Engineer: The target is D-alanyl-D-alanine dipeptidase from Micromonosporaceae.

Target sequence: MSLDESTDALVDVAASAPLTVAPGRHALLRFGVVQRLVVAQSLLPRSVRFVVVAGHDLRDATHLTGGAVDLTLFSVDGGLPAQLPCCHGDPVAPAAPRRLQSLIGALGAAGLVNDPRRWWHWSYGDSPWADTTGAAHARYGPVPRL

Starting minibinder: MKEKAPILFWDPDGREPETKIIENAEQYDDSRRQKLNKDYYFDGNKPIVLKPGDYDVYKLRYQGKLHVIIVKR

Predicted starting complex, target first:
Amino acid sequence: MSLDESTDALVDVAASAPLTVAPGRHALLRFGVVQRLVVAQSLLPRSVRFVVVAGHDLRDATHLTGGAVDLTLFSVDGGLPAQLPCCHGDPVAPAAPRRLQSLIGALGAAGLVNDPRRWWHWSYGDSPWADTTGAAHARYGPVPRL
Amino acid sequence: MKEKAPILFWDPDGREPETKIIENAEQYDDSRRQKLNKDYYFDGNKPIVLKPGDYDVYKLRYQGKLHVIIVKR
């Protein structure tokens, strides 16, 4: 897989877009990913909202580019789930399969791909995305220490 | 002074998203739903015509500048 590096910068998700980032988390993502997350949230039913949990993270080999994002859902009552996804754990999937299926559909329509081993992990423009979609190049390479 | 902003138009049944520069982007509400009752034209080399219907409009910030996303529902 070759790389054709985009000029998209990493942005602070909470400061850049009307998206929710989990309390106590600092999420940086490539701007193209942020745009697609906004589209995905628009495509969801108003009763289904997702929360950004993680973006660029030098401690996680699957989050080096700013193209990968970890997401979960607000609970049915509008609160955060007790367990949030992490890059090394297998948190319990949301109890509402239809809401999870809506999330999957919306993110896919916005051009992101899911990691089949981690329901919360989504990619755009990175190597897993290029491999899954058949794109000739990844668009985002690793971003070193900020 | 009018603020010019790139606009990303997303149509799930249409072609690839297009970016246009628009003036007076502040006139768009940050609410998730806009109801349009007639055709609207955006300035640019290839105008985007928004037919009457429901649209979601979002304002984003990138490198200190306003960006707008319009999603056709």

Analyst: Every structure and outcome here is computed, with no binding measured.

Engineer: The first design carries Y58L, Y62R and V71A. The binder's Y58 touches target P18, V38 and S42; Y62 touches A9, V11 and F31; V71 touches V39 and S42. Is it a stronger or weaker candidate?

Analyst: Weaker, the prediction suggests. L58 trades target P18 for V39, R62 hydrogen-bonds to S6's backbone instead of A9's, and A71 loses contact. Reduced hydrophobic coverage may be responsible.

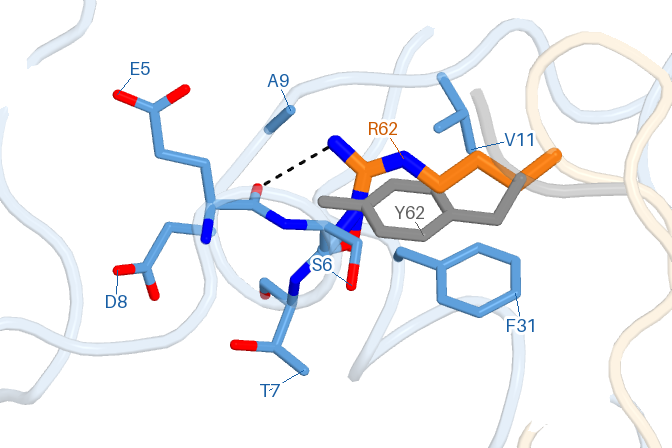
Y62R near target A9, V11 and F31, with the old side chain gray, the new one orange and target residues blue. Each close-up shows one of several predicted models, with close polar atoms joined by dashes; the text counts only contacts that most of the models share.

Engineer: Back on the starting design, take Q63N and H67Y. Q63 grazes target A9, and H67 rests against F31. Is binding preserved, improved or reduced?

Analyst: Predicted to be reduced. Y67 adds target L3, but N63 makes no lasting contact and the binder's Y62 loses its hydrogen bond to A9, possibly the greater cost.

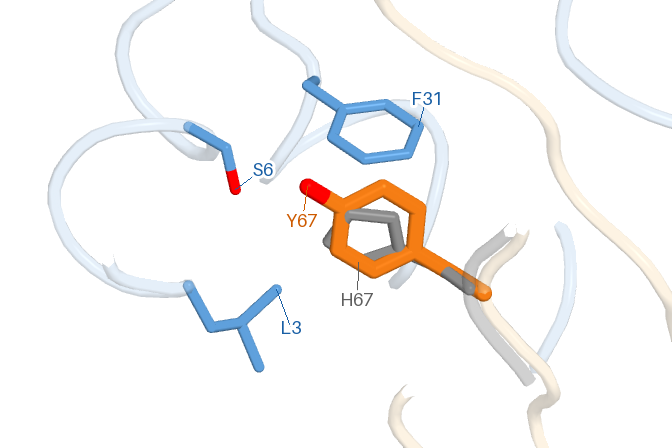
H67Y with target L3, S6 and F31.

Engineer: R32 hydrogen-bonds to the target's Q41 backbone. Does R32D with Y58F outperform the starting design?

Analyst: No, it is modelled as on par, so the start stays. D32 loses that bond, while F58 keeps all of tyrosine's packing, suggesting the hydroxyl is dispensable.

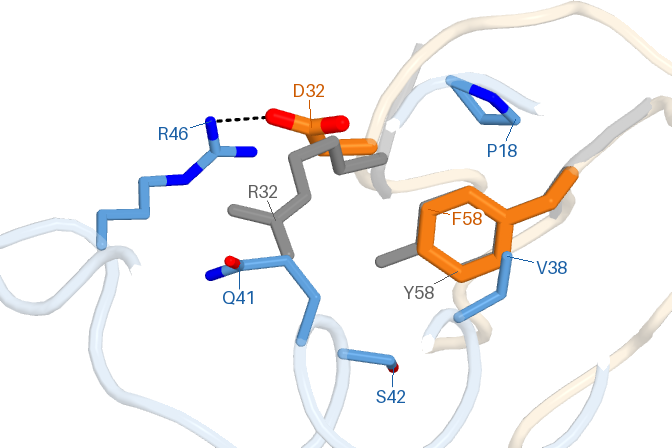
Y58F and R32D with target P18, V38, Q41 and S42.

Engineer: Consider I21P, I69V and R73M. I21 has no stable target contact, I69 lies against target Q35 and V38, and R73 hydrogen-bonds to S42's backbone. Is the binder less effective?

Analyst: No, it is predicted to be more effective and becomes the working design. V69 keeps both partners, P21 has none, and M73 only brushes target S42. The contacts don't explain the gain.

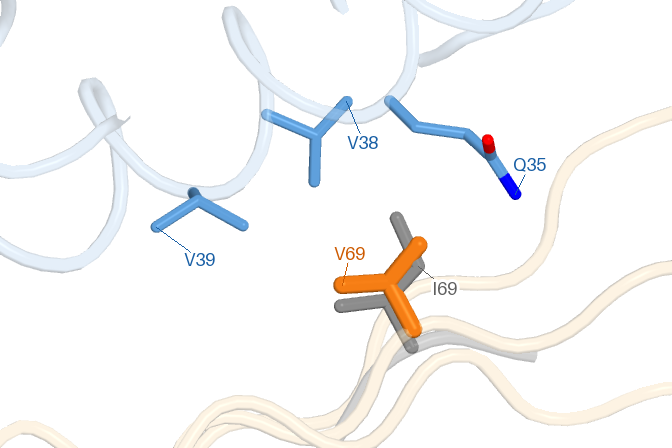
I69V with target Q35, V38 and V39.

Engineer: Next come Y58N, K59R and L60A. Besides Y58's packing, K59 skims target S16 and P18, and L60 nestles among A17, F31, Q35 and V38. Stronger or weaker?

Analyst: Much weaker in the prediction, with no reliable bound arrangement. Shrinking two large side chains probably strips the cover from the hydrophobic patch around target V38.

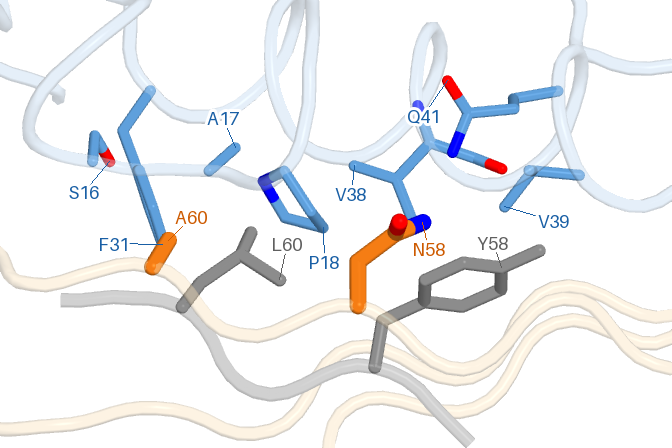
L60A and Y58N overlaid on the earlier pose, with target A17, P18, F31 and V38.

Engineer: What happens to binding with R32P, R33E and Y62F? R32 now hydrogen-bonds to the backbone of target S42 and L44, R33 grazes R46, and Y62 bonds to A9's backbone.

Analyst: Computed binding falls. P32 and E33 make no lasting contact, and F62 keeps its packing but has no hydroxyl for target A9. The lost hydrogen bonds could matter, as could proline in a strand.

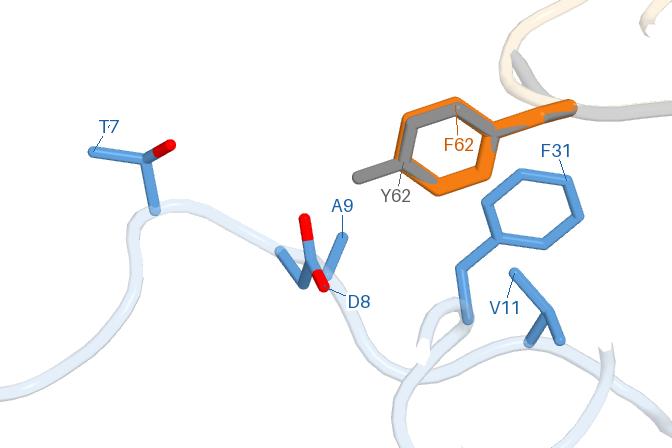
Y62F with target A9, V11 and F31.

Engineer: L8 leans on target Q35, and P17 just reaches R36. Does L8H with P17F beat the working design?

Analyst: Yes, it is predicted to, and it takes over. H8 hydrogen-bonds to target Q35, and F17 spreads over Q35, R36 and V39. The binder's R15 and E16 also engage R36, through a backbone hydrogen bond and a salt bridge. This wider grip on the helix likely explains the gain.

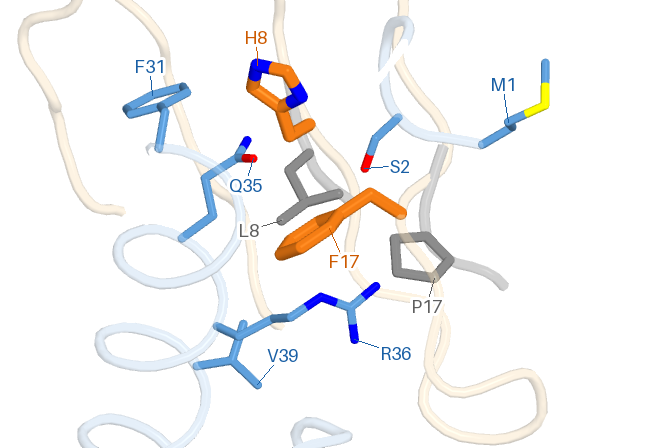
P17F and L8H with target Q35, R36 and V39.

Engineer: Do N24D and Y58F make it less effective? N24 is a loop residue without stable target contact, and Y58 now also hydrogen-bonds to the target's S42 backbone.

Analyst: No, modelled binding improves, and both mutations join the working design. F58 keeps target V38 and S42 but loses P18 and the hydrogen bond, while D24 gains no partner. The contacts offer no explanation, and Y58F earlier appeared in a neutral pair, so the credit is uncertain.

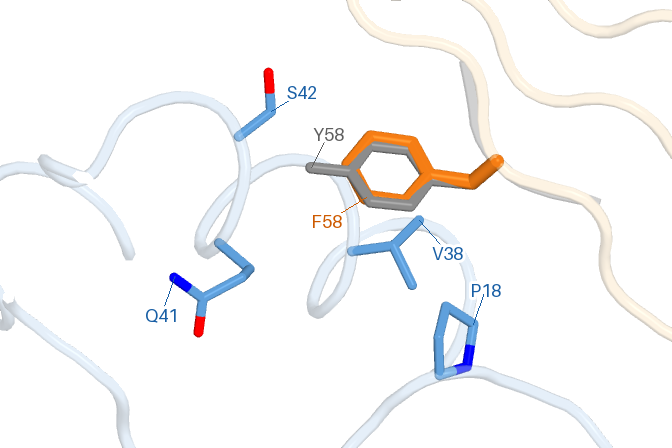
Y58F with target P18, V38, Q41 and S42.

Engineer: Would W10M, L60Q and V69L make a stronger or weaker candidate? W10 covers target R36, V39 and A110, L60 fills its hydrophobic patch, and V69 touches V38.

Analyst: Far weaker, by prediction, and the binder finds no convincing placement. Losing tryptophan's broad ring and putting a polar amide against nonpolar side chains are both plausible causes.

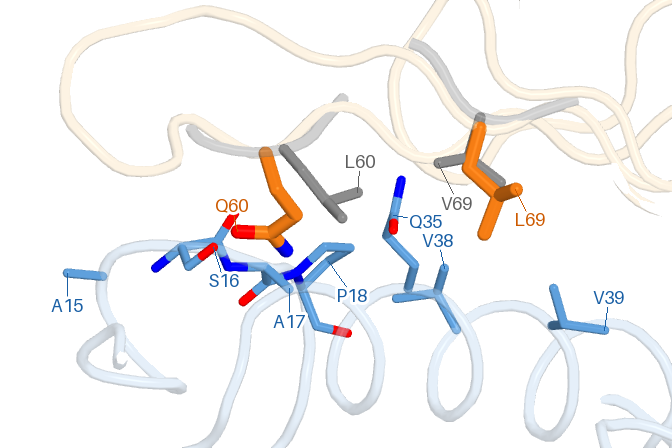
L60Q and V69L overlaid on the earlier pose, with target A17, Q35 and V38.

Engineer: Take E3R, R15K and R61S. E3 has no stable contact. R15 hydrogen-bonds to target R36 and G108's backbone and rests on A109, while R61 bonds through its backbone to S16. Is binding preserved, improved or reduced?

Analyst: Sharply reduced in the model. S61 keeps the backbone bonds and R3 remains unengaged, but K15 loses all of arginine's contacts. Positive charge alone seems insufficient there.

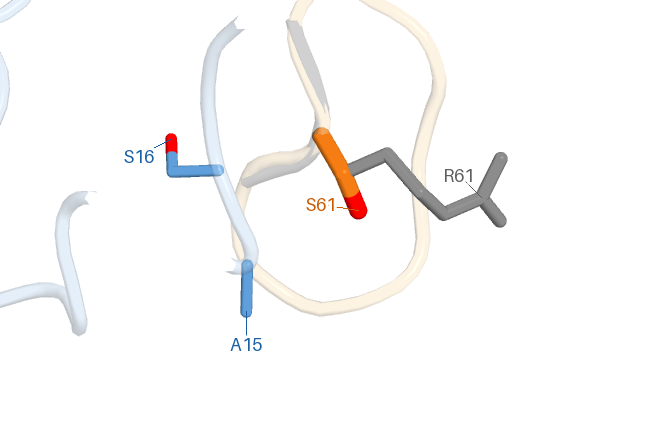
R61S with target A15 and S16.

Engineer: Does R15A with R61K, at those same two contact sites, outperform the working design?

Analyst: No, it is predicted to fall far short. K61 still bonds to target S16, as expected of a backbone interaction. A15 in the binder loses contact, and W10 slips off target R36. Suspicion again falls on replacing R15.

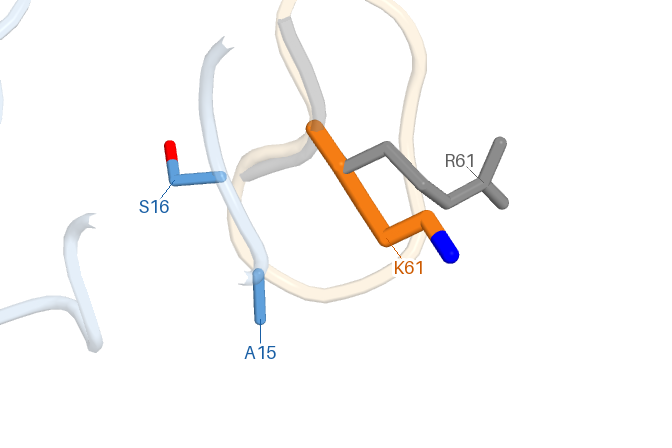
R61K with target A15 and S16.

Engineer: Now I7V, R15K and R32D. I7 has no stable contact, R15 holds its site by target G108, and R32 bonds to the Q41 and S42 backbone beside the like-charged R46. Is this less effective?

Analyst: Yes, much less, as computed. D32 forms a salt bridge with target R46, but K15 disengages and the binder's F17 and V69 lose some packing. Better charge pairing apparently cannot offset those losses.

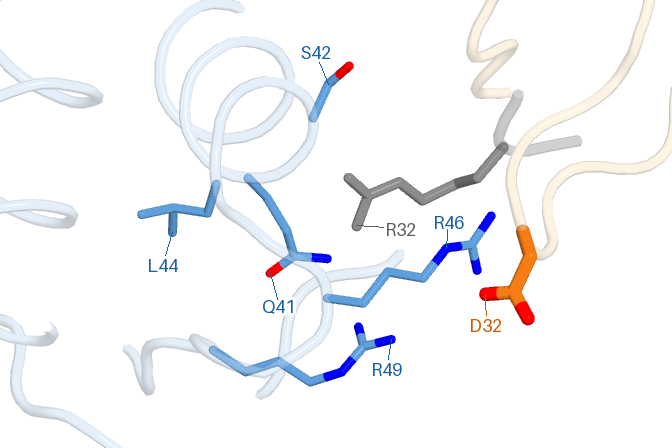
R32D with target Q41, S42 and R46.

Engineer: How about R15Q, R32W and D56Y? Alongside the two arginines' contacts, D56 touches and hydrogen-bonds to target S42. Stronger or weaker?

Analyst: Predicted to be far weaker, without a trustworthy pose. Three hydrogen-bonding residues change together, and two bulky rings may crowd the area around target S42.

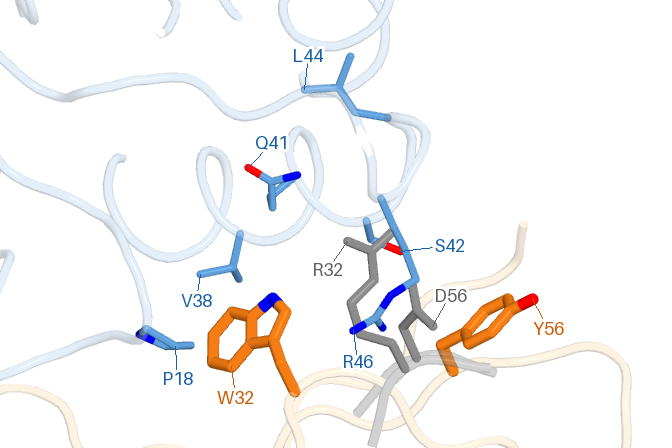
R32W and D56Y overlaid on the earlier pose, with target Q41, S42 and R46.

Engineer: L60 contacts target A17, F31, Q35 and V38, while M73 brushes S42. How does binding respond to L60P with M73Q?

Analyst: Predicted binding drops steeply. Q73 gains a hydrogen bond to target S42, but P60 loses Q35 and V38, and the binder's R15 loses its hydrogen bonds. Proline probably underfills the patch and may distort the strand.

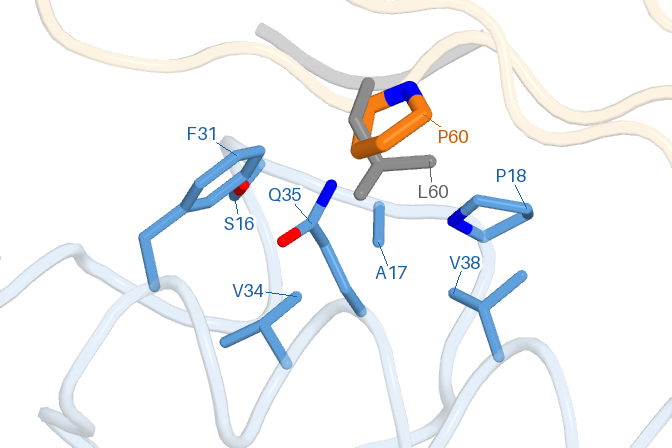
L60P with target A17, F31, Q35 and V38.

Engineer: R15 ties into target R36, G108 and A109, and R33 grazes S42. Does R15H with R33V do better than the working design?

Analyst: No, it underperforms in the prediction. Neither new residue holds a contact, and the binder's F17 loses target Q35 and V39. Histidine presumably lacks arginine's reach.

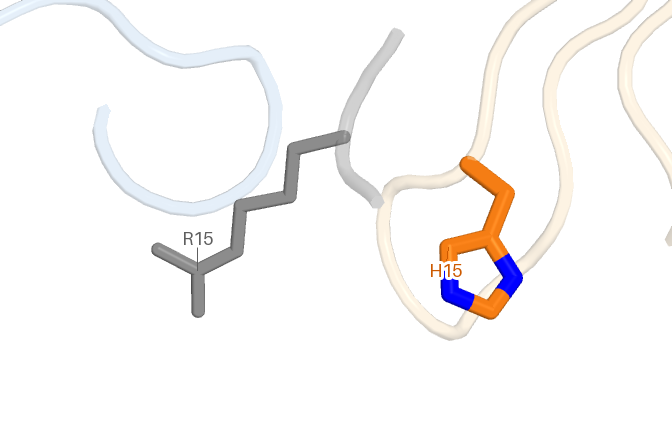
R15H with the old binder overlaid on the new pose and no target residue close enough to draw.

Engineer: Do R33S and L60F make the binder less effective? R33 only skims target S42, whereas L60 sits between F31 and V38.

Analyst: Yes, the predicted loss is large, with no dependable docking. Phenylalanine is hydrophobic but may be the wrong shape. Since smaller and polar replacements also accompanied large losses, the site seems to favor leucine's particular fit.

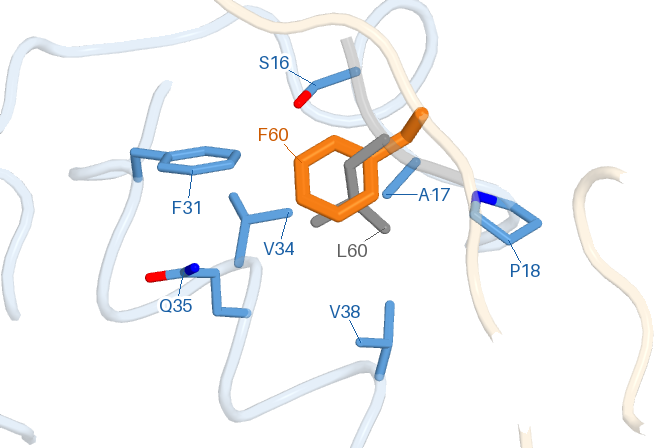
L60F overlaid on the earlier pose, with target A17, F31, Q35 and V38.

Engineer: Which design is best overall?

Analyst: The one combining L8H, P17F, I21P, N24D, Y58F, I69V and R73M. It is predicted to bind far better than the start, with a confidently modelled interface.

Its sequence: MKEKAPIHFWDPDGREFETKPIEDAEQYDDSRRQKLNKDYYFDGNKPIVLKPGDYDVFKLRYQGKLHVVIVKM

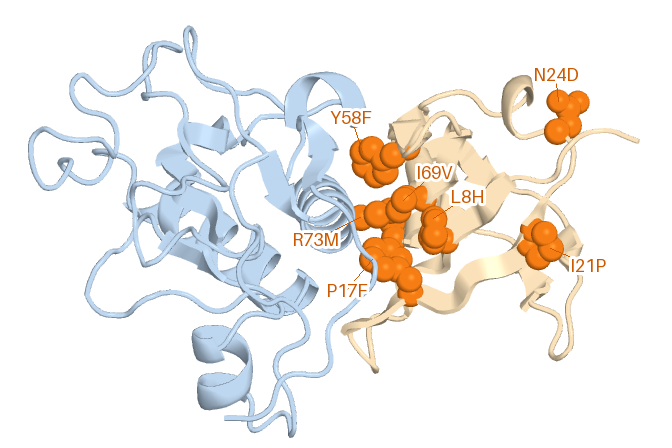
The final complex, with the target pale blue, the binder pale orange and side chains differing from the start as orange spheres.

Engineer: What does this target want from a binder?

Analyst: The predictions favor hydrophobic cover along the target helix from F31 to S42. That means leucine at binder position 60, aromatics at 10, 17 and 58, and valines at 69 and 71.

Polar contacts surround that cover. The binder's H8 bonds to target Q35, E16 pairs with R36 and R139, Y62 reaches A9's backbone, and R32 and D56 hold the area around S42. Arginine is favored at 15, where no replacement keeps its contacts with target G108 and A109. Position 61 binds S16 through its backbone, which serine and lysine also manage.

The predictions argue against replacing R15 or L60, or giving up Y62's hydrogen bond, though every mutation came with others, so individual effects remain inferences. They also caution against trading established packing for one new hydrogen bond or salt bridge.